Fitting a nanobody to a bacterial anti-sigma factor antagonist

How does a binder cover greasy side chains without stranding the polar groups between them? This largely helical site on a bacterial anti-sigma factor antagonist mixes aromatic and aliphatic residues with serines, charged residues and exposed backbone. Burying hydrocarbon is generally favorable, but a polar group taken out of water needs a new partner.

The target sequence is: MKVELIDHDGVIVVSPSGEIDMYSSPELRKQLLSLIKKKTSPIIVALRDVSYIDSSGIATFVEALKRMMPYKGKLKITEIPESIMKIFNFSKLDKVFEMYETIDDAIKS

The starting binder, a 115-residue nanobody, is: QVQLQESGGGLVQPGGSLRLSCAASGSSISNSIMGWYRQPPGKQREWVATIPPFDFDIYADSVKGRFAISRDNAKNTVYLQMNDLKPEDTAVYYCNAGVGGGDSWGQGTQVTVSS

The two are predicted to dock like this:
């Protein structure tokens, strides 16, 4: 699993690729916490290249959301493959996150 | 991988309370997204509550304020405290350890709310 940080028109996009599981999610967590420490907002996560996510991967996003609440930071998830979206929908955690089809839509919101 | 066993169901009068337990074995649930679902008679299974590994629980609107989901990682168990029960809460209640493609379900426990 690789995590890229991309500057898209002055907004930071976190772009993980591959599988997000209990072995790989610590690297994603490290990147998100670093941005949160700087009080970055919005943080956009693009899941286009994610092939799999488990409970530890989803828990990483829940932790980020909770840690951003004190500074009213915005976590936005975008470019979610249908297979990954089904996992969010099953647990109803899609009701918790701001989700957008494209990076541009997430930025405009 | 993980096996789930629900318990604590039964017959209760409207306005009563029950506490459901979901004991897990085979694997730790400490990093799992756990949930409660229910199947009313003659209807499809519907979502009730979700608890991720952090205490960030969410509820269906029909049970919000009356039900509380919790977990005890040391006992590898998830609970559903159900208060102010109504006849429409009558259902078989299922626990779920949800990970994509590898979802585990228990056998269910019957809750009947009737006068």
């Amino acid at each position: 699993m690789k995590v890229e940080l991309i500057d898209h028109d002055g907004v930071i996009v976190v772009s993980p690729s591959g599988e997000i599981d209990m072995y790989s999610s610590p690297e994603l967590r490290k990147q998100l916490l670093s941005l949160i420490k700087k009080k970055t907002s919005p943080i956009i996560v693009a899941l286009r290249d994610v092939s799999y996510i488990d409970s530890s991967g989803i828990a990483t996003f829940v932790e980020a959301l909770k840690r951003m609440m004190p500074y009213k930071g915005k976590l936005k998830i975008t470019e979610i493959p249908e297979s990954i979206m089904k996992i969010f929908n099953f647990s109803k955690l899609d009701k918790v996150f701001e989700m957008y089809e494209t990076i541009d839509d997430a930025i405009k919101s | 991988q993980v096996q789930l066993q629900e318990s604590g169901g039964g017959l209760v009068q409207p306005g009563g309370s029950l506490r459901l337990s979901c004991a897990a074995s085979g694997s730790s649930i400490s990093n799992s997204i756990m949930g409660w679902y229910r199947q009313p008679p003659g209807k499809q299974r519907e979502w009730v509550a979700t608890i991720p590994p952090f205490d960030f629980d969410i509820y269906a609107d029909s049970v919000k304020g009356r039900f509380a989901i919790s977990r005890d990682n040391a006992k590898n168990t998830v609970y559903l405290q159900m208060n102010d029960l109504k006849p429409e809460d009558t259902a078989v209640y299922y626990c779920n350890a949800g990970v994509g493609g590898g979802d585990s379900w228990g056998q269910g426990t019957q809750v009947t709310v009737s006068s």

All structures and binding outcomes here are computed predictions, not measurements. Numbering runs sequentially along each chain and follows no antibody scheme. Each variant makes one or more swaps in the template, the best binder so far.

We begin with P53->I + F56->Y in CDR2. Binder P53 rests on target A59, while F56 lies against target V62, L65, K66, M69 and V96. The pair is predicted to impair binding severely, and the starting design remains the template. No reliable complex emerges, so we cannot tell whether the fault lies with the branched side chain, the added hydroxyl or both.

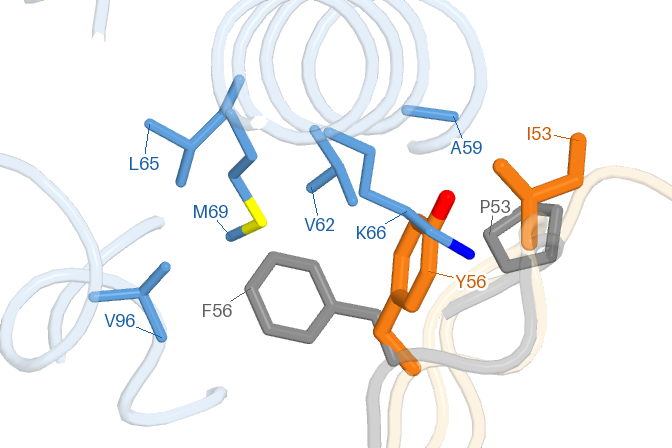
Binder swaps P53->I + F56->Y, laid onto the template's pose near target A59, V62 and K66, with old side chains gray, new ones orange and target residues blue. Only one of the repeated predictions is pictured each time, with dashes for its possible hydrogen bonds; the text counts only contacts that most of the models share.

G100->R puts a long, charged side chain in CDR3, where glycine only grazes target Y52, I53 and I87. This is predicted to improve binding, and R100 joins the template. The arginine lies against target Y52 and I87 and hydrogen bonds to the backbone of target I53. Elsewhere, the backbone of binder F54 gains a hydrogen bond to target K66, and binder D103 leaves target F90. Arginine probably helps by reaching surface that glycine leaves uncovered.

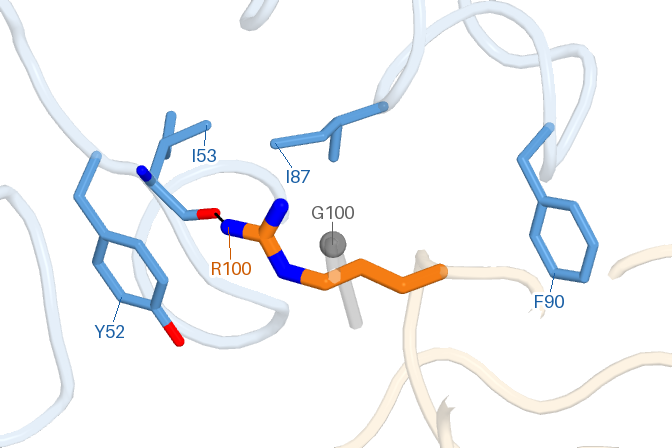
Binder swap G100->R with target Y52, I53, I87 and F90.

Next comes I58->Y + V99->I. Binder I58 touches target K92, L93 and V96, and binder V99 touches target D54, S55, I58 and I87. The variant underperforms badly in silico and is dropped. It has no dependable placement on the target. Both swaps enlarge residues already in contact, so crowding is possible, though unproven.

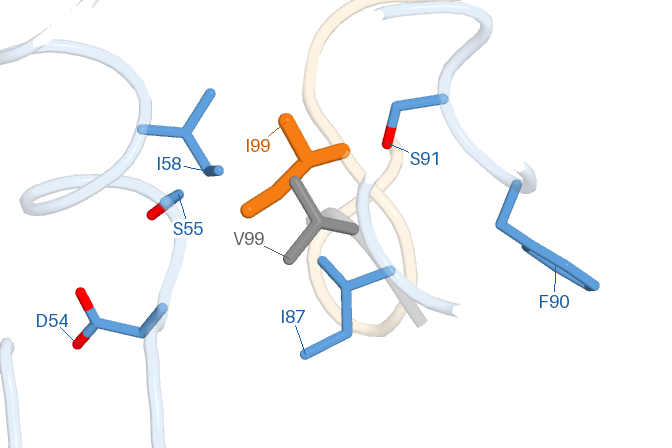
Binder swap V99->I with target D54, S55, I58 and I87.

In N31->D + P53->L, the CDR1 asparagine only brushes target S55, S56 and A59, and the proline sits on target A59. The combination is predicted to be very damaging, and the template stands. The docking is too uncertain to separate the effect of the new charge from that of the added bulk.

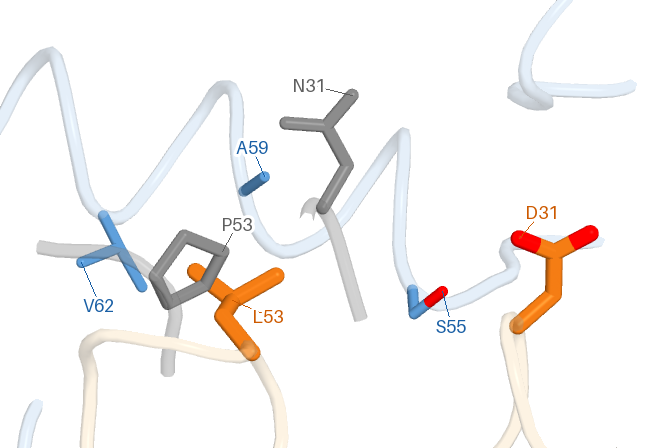
Binder swaps N31->D + P53->L with target S55, A59 and V62.

I58->F replaces the binder isoleucine that meets target K92, L93 and V96. On its own, this swap is predicted to impair binding greatly, and it is set aside. There is no trustworthy complex to inspect, but a rigid ring may not fit with the surrounding loop as it stands.

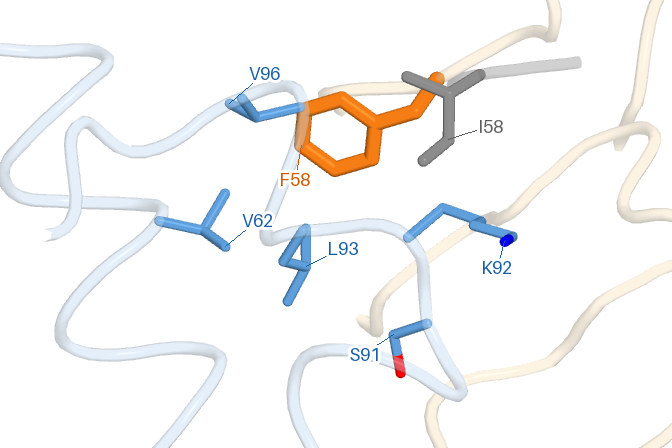
Binder swap I58->F with target S91, K92, L93 and V96.

Now take P53->S + G98->I. The proline contacts target A59, and the CDR3 glycine makes only glancing contact with target S55 and F90. This variant outperforms the template in silico, and both swaps are kept. Binder S53 still meets target A59, while I98 covers target I87 and F90. The nanobody shifts: its N31 and P52 gain backbone hydrogen bonds to target S55 and its W47 reaches target K95, as some contacts with target V62, E63 and L93 lapse. Filling space over a hydrophobic patch is an appealing explanation, but neither swap can be credited alone.

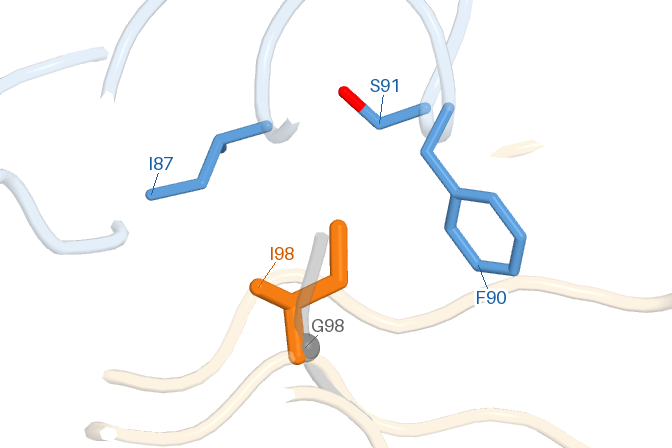
Binder swap G98->I with target I87, F90 and S91, the old binder laid onto the new pose.

S30->G + S32->G + T50->V + R100->T touches all three loops. Both serines skim target S55, and binder T50 contacts target S91 and hydrogen bonds to its backbone. Binder R100 now forms a salt bridge with target E19, and both leans on and hydrogen bonds to target Y52. The set is predicted to be highly damaging and is discarded. Binder V50 touches target S91 and K92 without the hydrogen bond, T100 bonds to target Y52 without the salt bridge, and the glycines offer little. Lost polar pairings may account for the decline, as may a floppier CDR1.

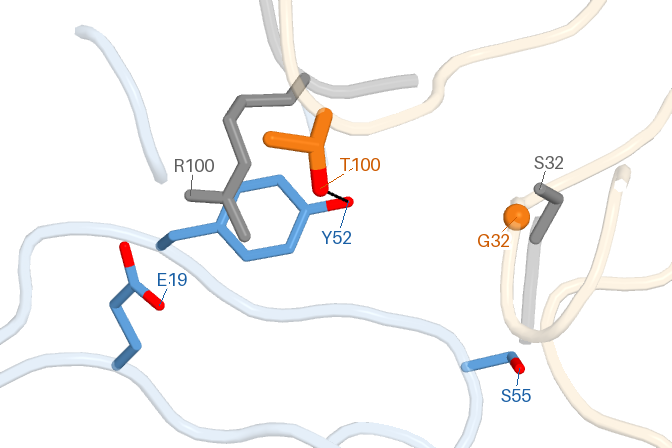
Binder swaps S32->G + R100->T with target E19, Y52 and S55.

Consider T50->R + I98->L + R100->F + D103->K. In the template, T50 bonds to target S91, I98 covers target I87 and F90, R100 engages target E19 and Y52, and D103 again touches target F90. The variant underperforms by a wide margin in silico, and nothing is kept. With no credible bound arrangement, contacts cannot explain the result.

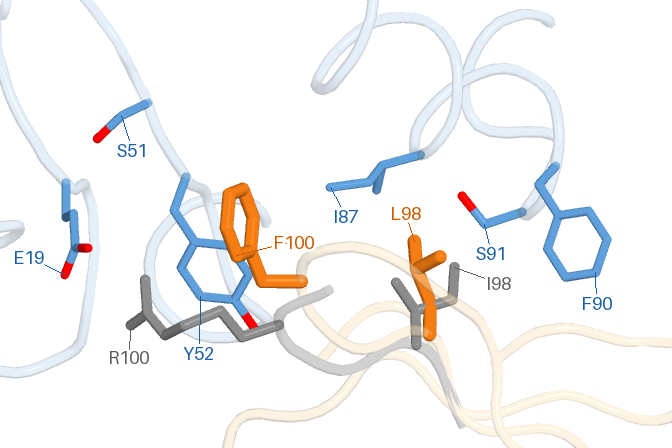
Binder swaps I98->L + R100->F, laid onto the template's pose near target E19, Y52, I87 and F90.

R100->K exchanges one cation for another at the position facing target E19 and Y52. The swap is predicted to be tolerated, with no clear change, so arginine stays. Lysine reproduces the salt bridge, the backbone hydrogen bond and the contact with the tyrosine, suggesting that the guanidinium group itself is dispensable.

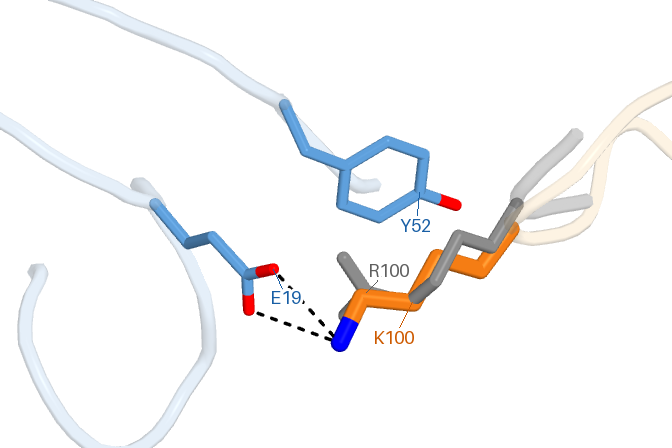
Binder swap R100->K with target E19 and Y52.

The next variant is I33->W + S53->Y + F56->D + R100->S. Binder I33 meets target I58, S53 meets target A59, F56 covers target V62 and V96, and R100 engages target E19 and Y52. Together the swaps are predicted to impair binding sharply, and the template is unchanged. No well-defined complex results. Two bulky rings, a carboxylate facing valines and a lost cation are all plausible liabilities.

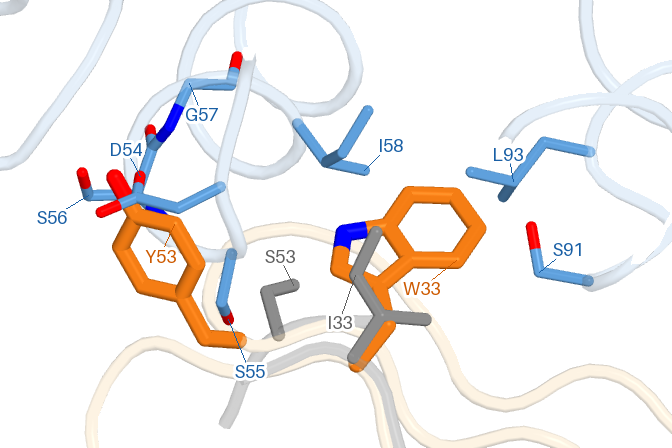
Binder swaps I33->W + S53->Y, laid onto the template's pose near target S55, I58 and L93.

S53->L alters only the binder serine beside target A59. It underperforms in silico, so serine is retained. Yet leucine touches more, reaching target I58, A59 and V62, while CDR1 gains hydrogen bonds to target S55 and binder R100 pairs with target D21. These contacts do not explain the loss, a reminder that a busier interface need not be a better one.

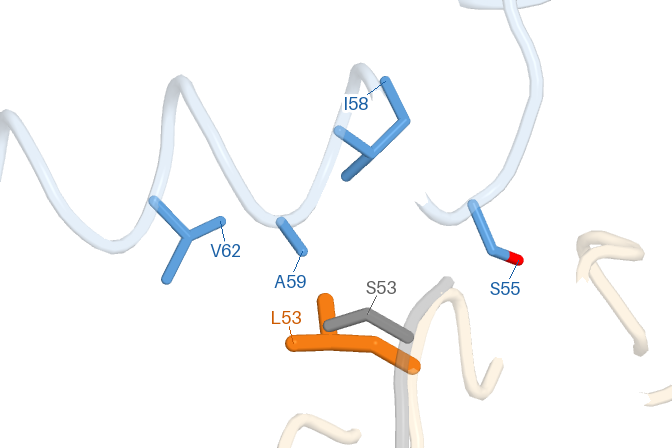
Binder swap S53->L with target S55, I58, A59 and V62.

D103->L changes the CDR3 aspartate lying against target F90. It is predicted to improve binding greatly and enters the template. Leucine touches the same ring; elsewhere, binder I33 gains contact with target S55 and binder P52 loses its hydrogen bond there. The likely reason is chemical matching: a carboxylate pays to shed water beside a phenyl ring, whereas a similarly shaped hydrocarbon benefits from burial.

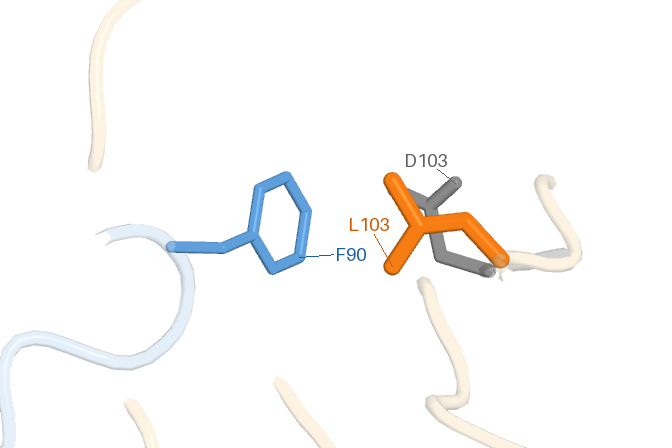
Binder swap D103->L with target F90.

In F56->Y + I98->L + R100->V + L103->F, the outgoing F56 touches target V62 and V96, I98 touches target I87 and F90, R100 holds target E19 and Y52, and L103 rests on target F90. The outcome is predicted to be strongly damaging, and the variant is dropped. Binder Y56 loses target V62, L98 trades target F90 for S55, and V100 merely brushes target D54, although F103 stays on target F90. Several weakened contacts probably add up.

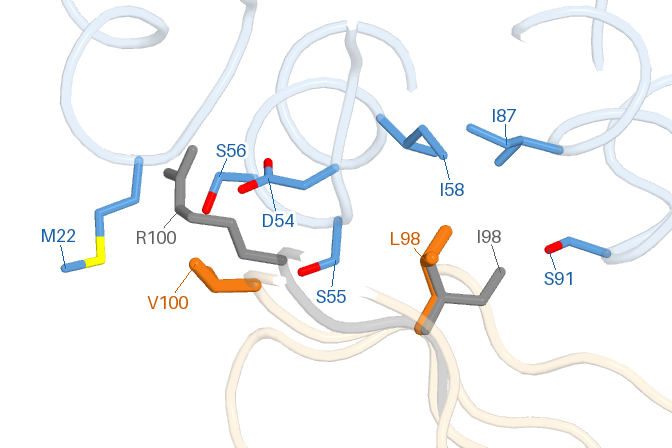
Binder swaps I98->L + R100->V with target D54, S55 and I87, the old binder laid onto the new pose.

S32->G + L103->P replaces a serine at the edge of target S55 and the leucine on target F90. In silico it underperforms heavily, leaving the template in place. Both new residues keep those contacts, and binder I33 reaches target I58, but binder I98 loses target I87. Glycine loosens a backbone and proline constrains it, so altered loop shape is a reasonable suspect.

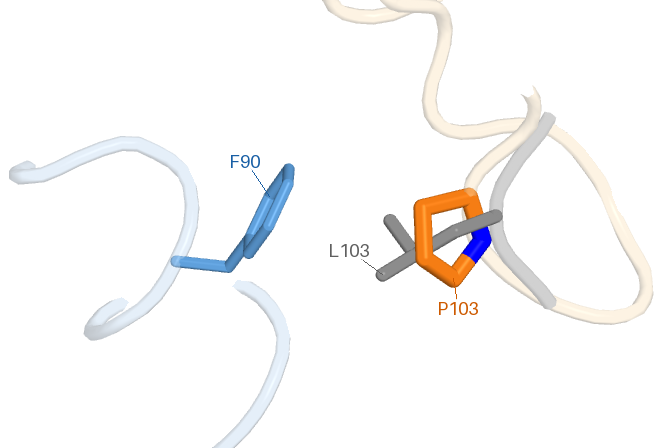
Binder swap L103->P with target F90.

We turn to N31->S + I33->L + S53->G + I98->V. Binder N31 touches target D54 and pairs backbone to backbone with target S55. Binder I33 meets target S55, S53 meets target A59, and I98 covers target I87 and F90. These swaps are predicted to impair binding and are not kept. Binder S31 preserves the backbone pairing, L33 adds target I58 and V98 retains both partners, but G53 makes no lasting contact. Trimming positions 53 and 98 may leave the fit less snug.

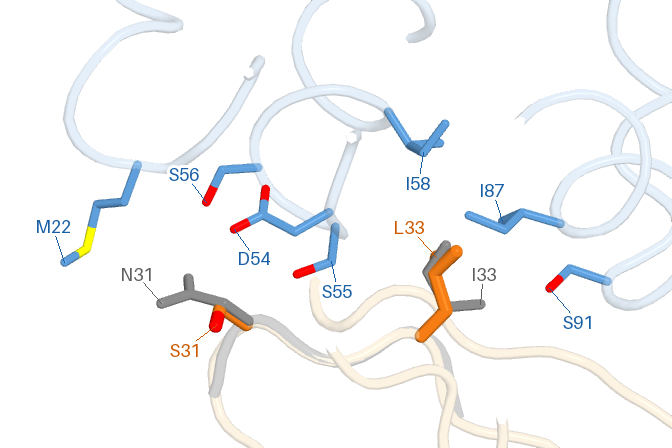
Binder swaps N31->S + I33->L with target D54, S55, S56 and I58.

S30->L changes a CDR1 serine that scarcely reaches target S55. The swap is predicted to be neutral, and the template keeps serine. Leucine is just as peripheral, presumably because it finds no surface to bury against.

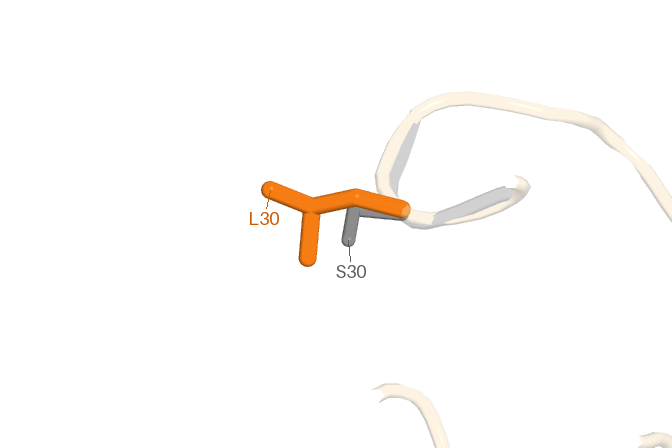
Binder swap S30->L, with no target residue near enough to be drawn.

Next is S32->A + P52->L + F56->Y + L103->E. Binder S32 grazes target S55, P52 touches target L93, F56 covers target V62 and V96, and L103 lies on target F90. The set is predicted to be severely damaging and is discarded. The backbone of binder A32 bonds to target S55, L52 reaches target I58 and L93, and Y56 spreads over target A59, V62, E63 and K66. However, E103 hardly meets target F90, and binder Y37 stops resting on that ring. Returning a carboxylate here is the likeliest culprit, given the earlier comparison of aspartate with leucine.

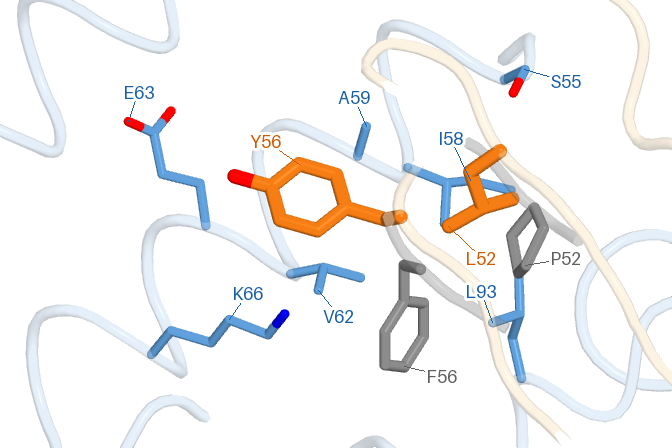
Binder swaps P52->L + F56->Y with target I58, A59, V62, K66 and L93.

In P52->L + F56->Y + I58->F + G101->M, binder P52 starts on target L93, F56 on target V62 and V96, and I58 on target K92 and V96, while G101 has no stable partner. The combination is predicted to be advantageous and becomes the template. Binder L52 meets target I58, Y56 covers target A59, V62 and K66, F58 lies across target S91, K92, L93 and V96, and M101 reaches target Y52, S83 and I87. Binder S53 leaves target A59 and hydrogen bonds to target S55. Recall that I58->F alone fared very poorly in an earlier template. The changed surroundings may now accommodate the ring, or other gains may outweigh its cost.

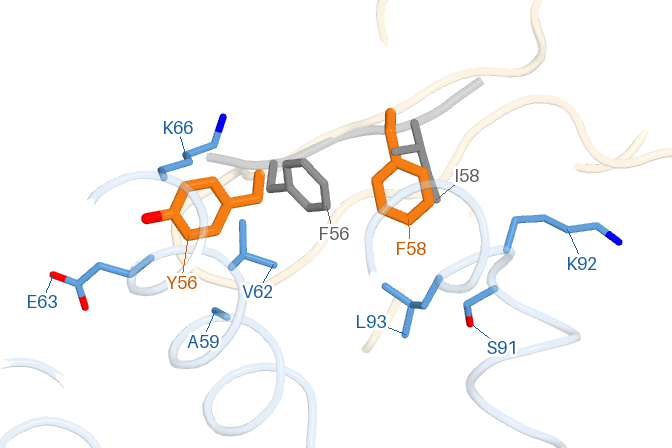
Binder swaps F56->Y + I58->F with target A59, V62, K66, S91, K92 and L93.

This design is the best overall and far outperforms the start in silico. It carries P52->L + P53->S + F56->Y + I58->F + G98->I + G100->R + G101->M + D103->L.

Its sequence is: QVQLQESGGGLVQPGGSLRLSCAASGSSISNSIMGWYRQPPGKQREWVATILSFDYDFYADSVKGRFAISRDNAKNTVYLQMNDLKPEDTAVYYCNAIVRMGLSWGQGTQVTVSS

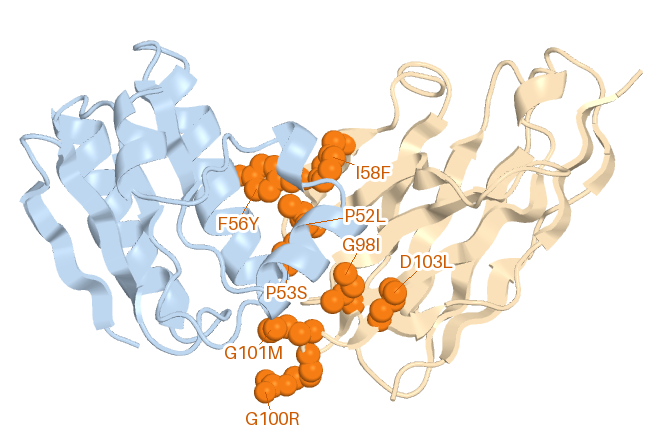
The whole final complex, with the target pale blue, the binder pale orange and side chains that differ from the start as orange spheres.

What does this target want? The predictions most clearly favor an uncharged, largely hydrophobic enclosure for target F90, built from binder Y37, N96, I98, L103 and W105, with leucine at 103 the best-supported choice. Nearby, they favor a long cation, arginine or lysine, at binder position 100 against target Y52. Binder M101 extends the cover over target I87, and binder L52, Y56 and F58 spread across target I58, V62, L93 and V96, though these four are supported only as a group. The polar anchors are binder N31, S32 and a small S53 around target S55 and S56, and binder T50 on the backbone of target S91.

The predictions argue against a carboxylate at binder position 103, bulk at 53 and an aromatic ring introduced alone at 58. More tentatively, since the evidence comes from combined swaps, they discourage giving up the hydroxyl at 50, the isoleucine at 98 or the positive charge at 100.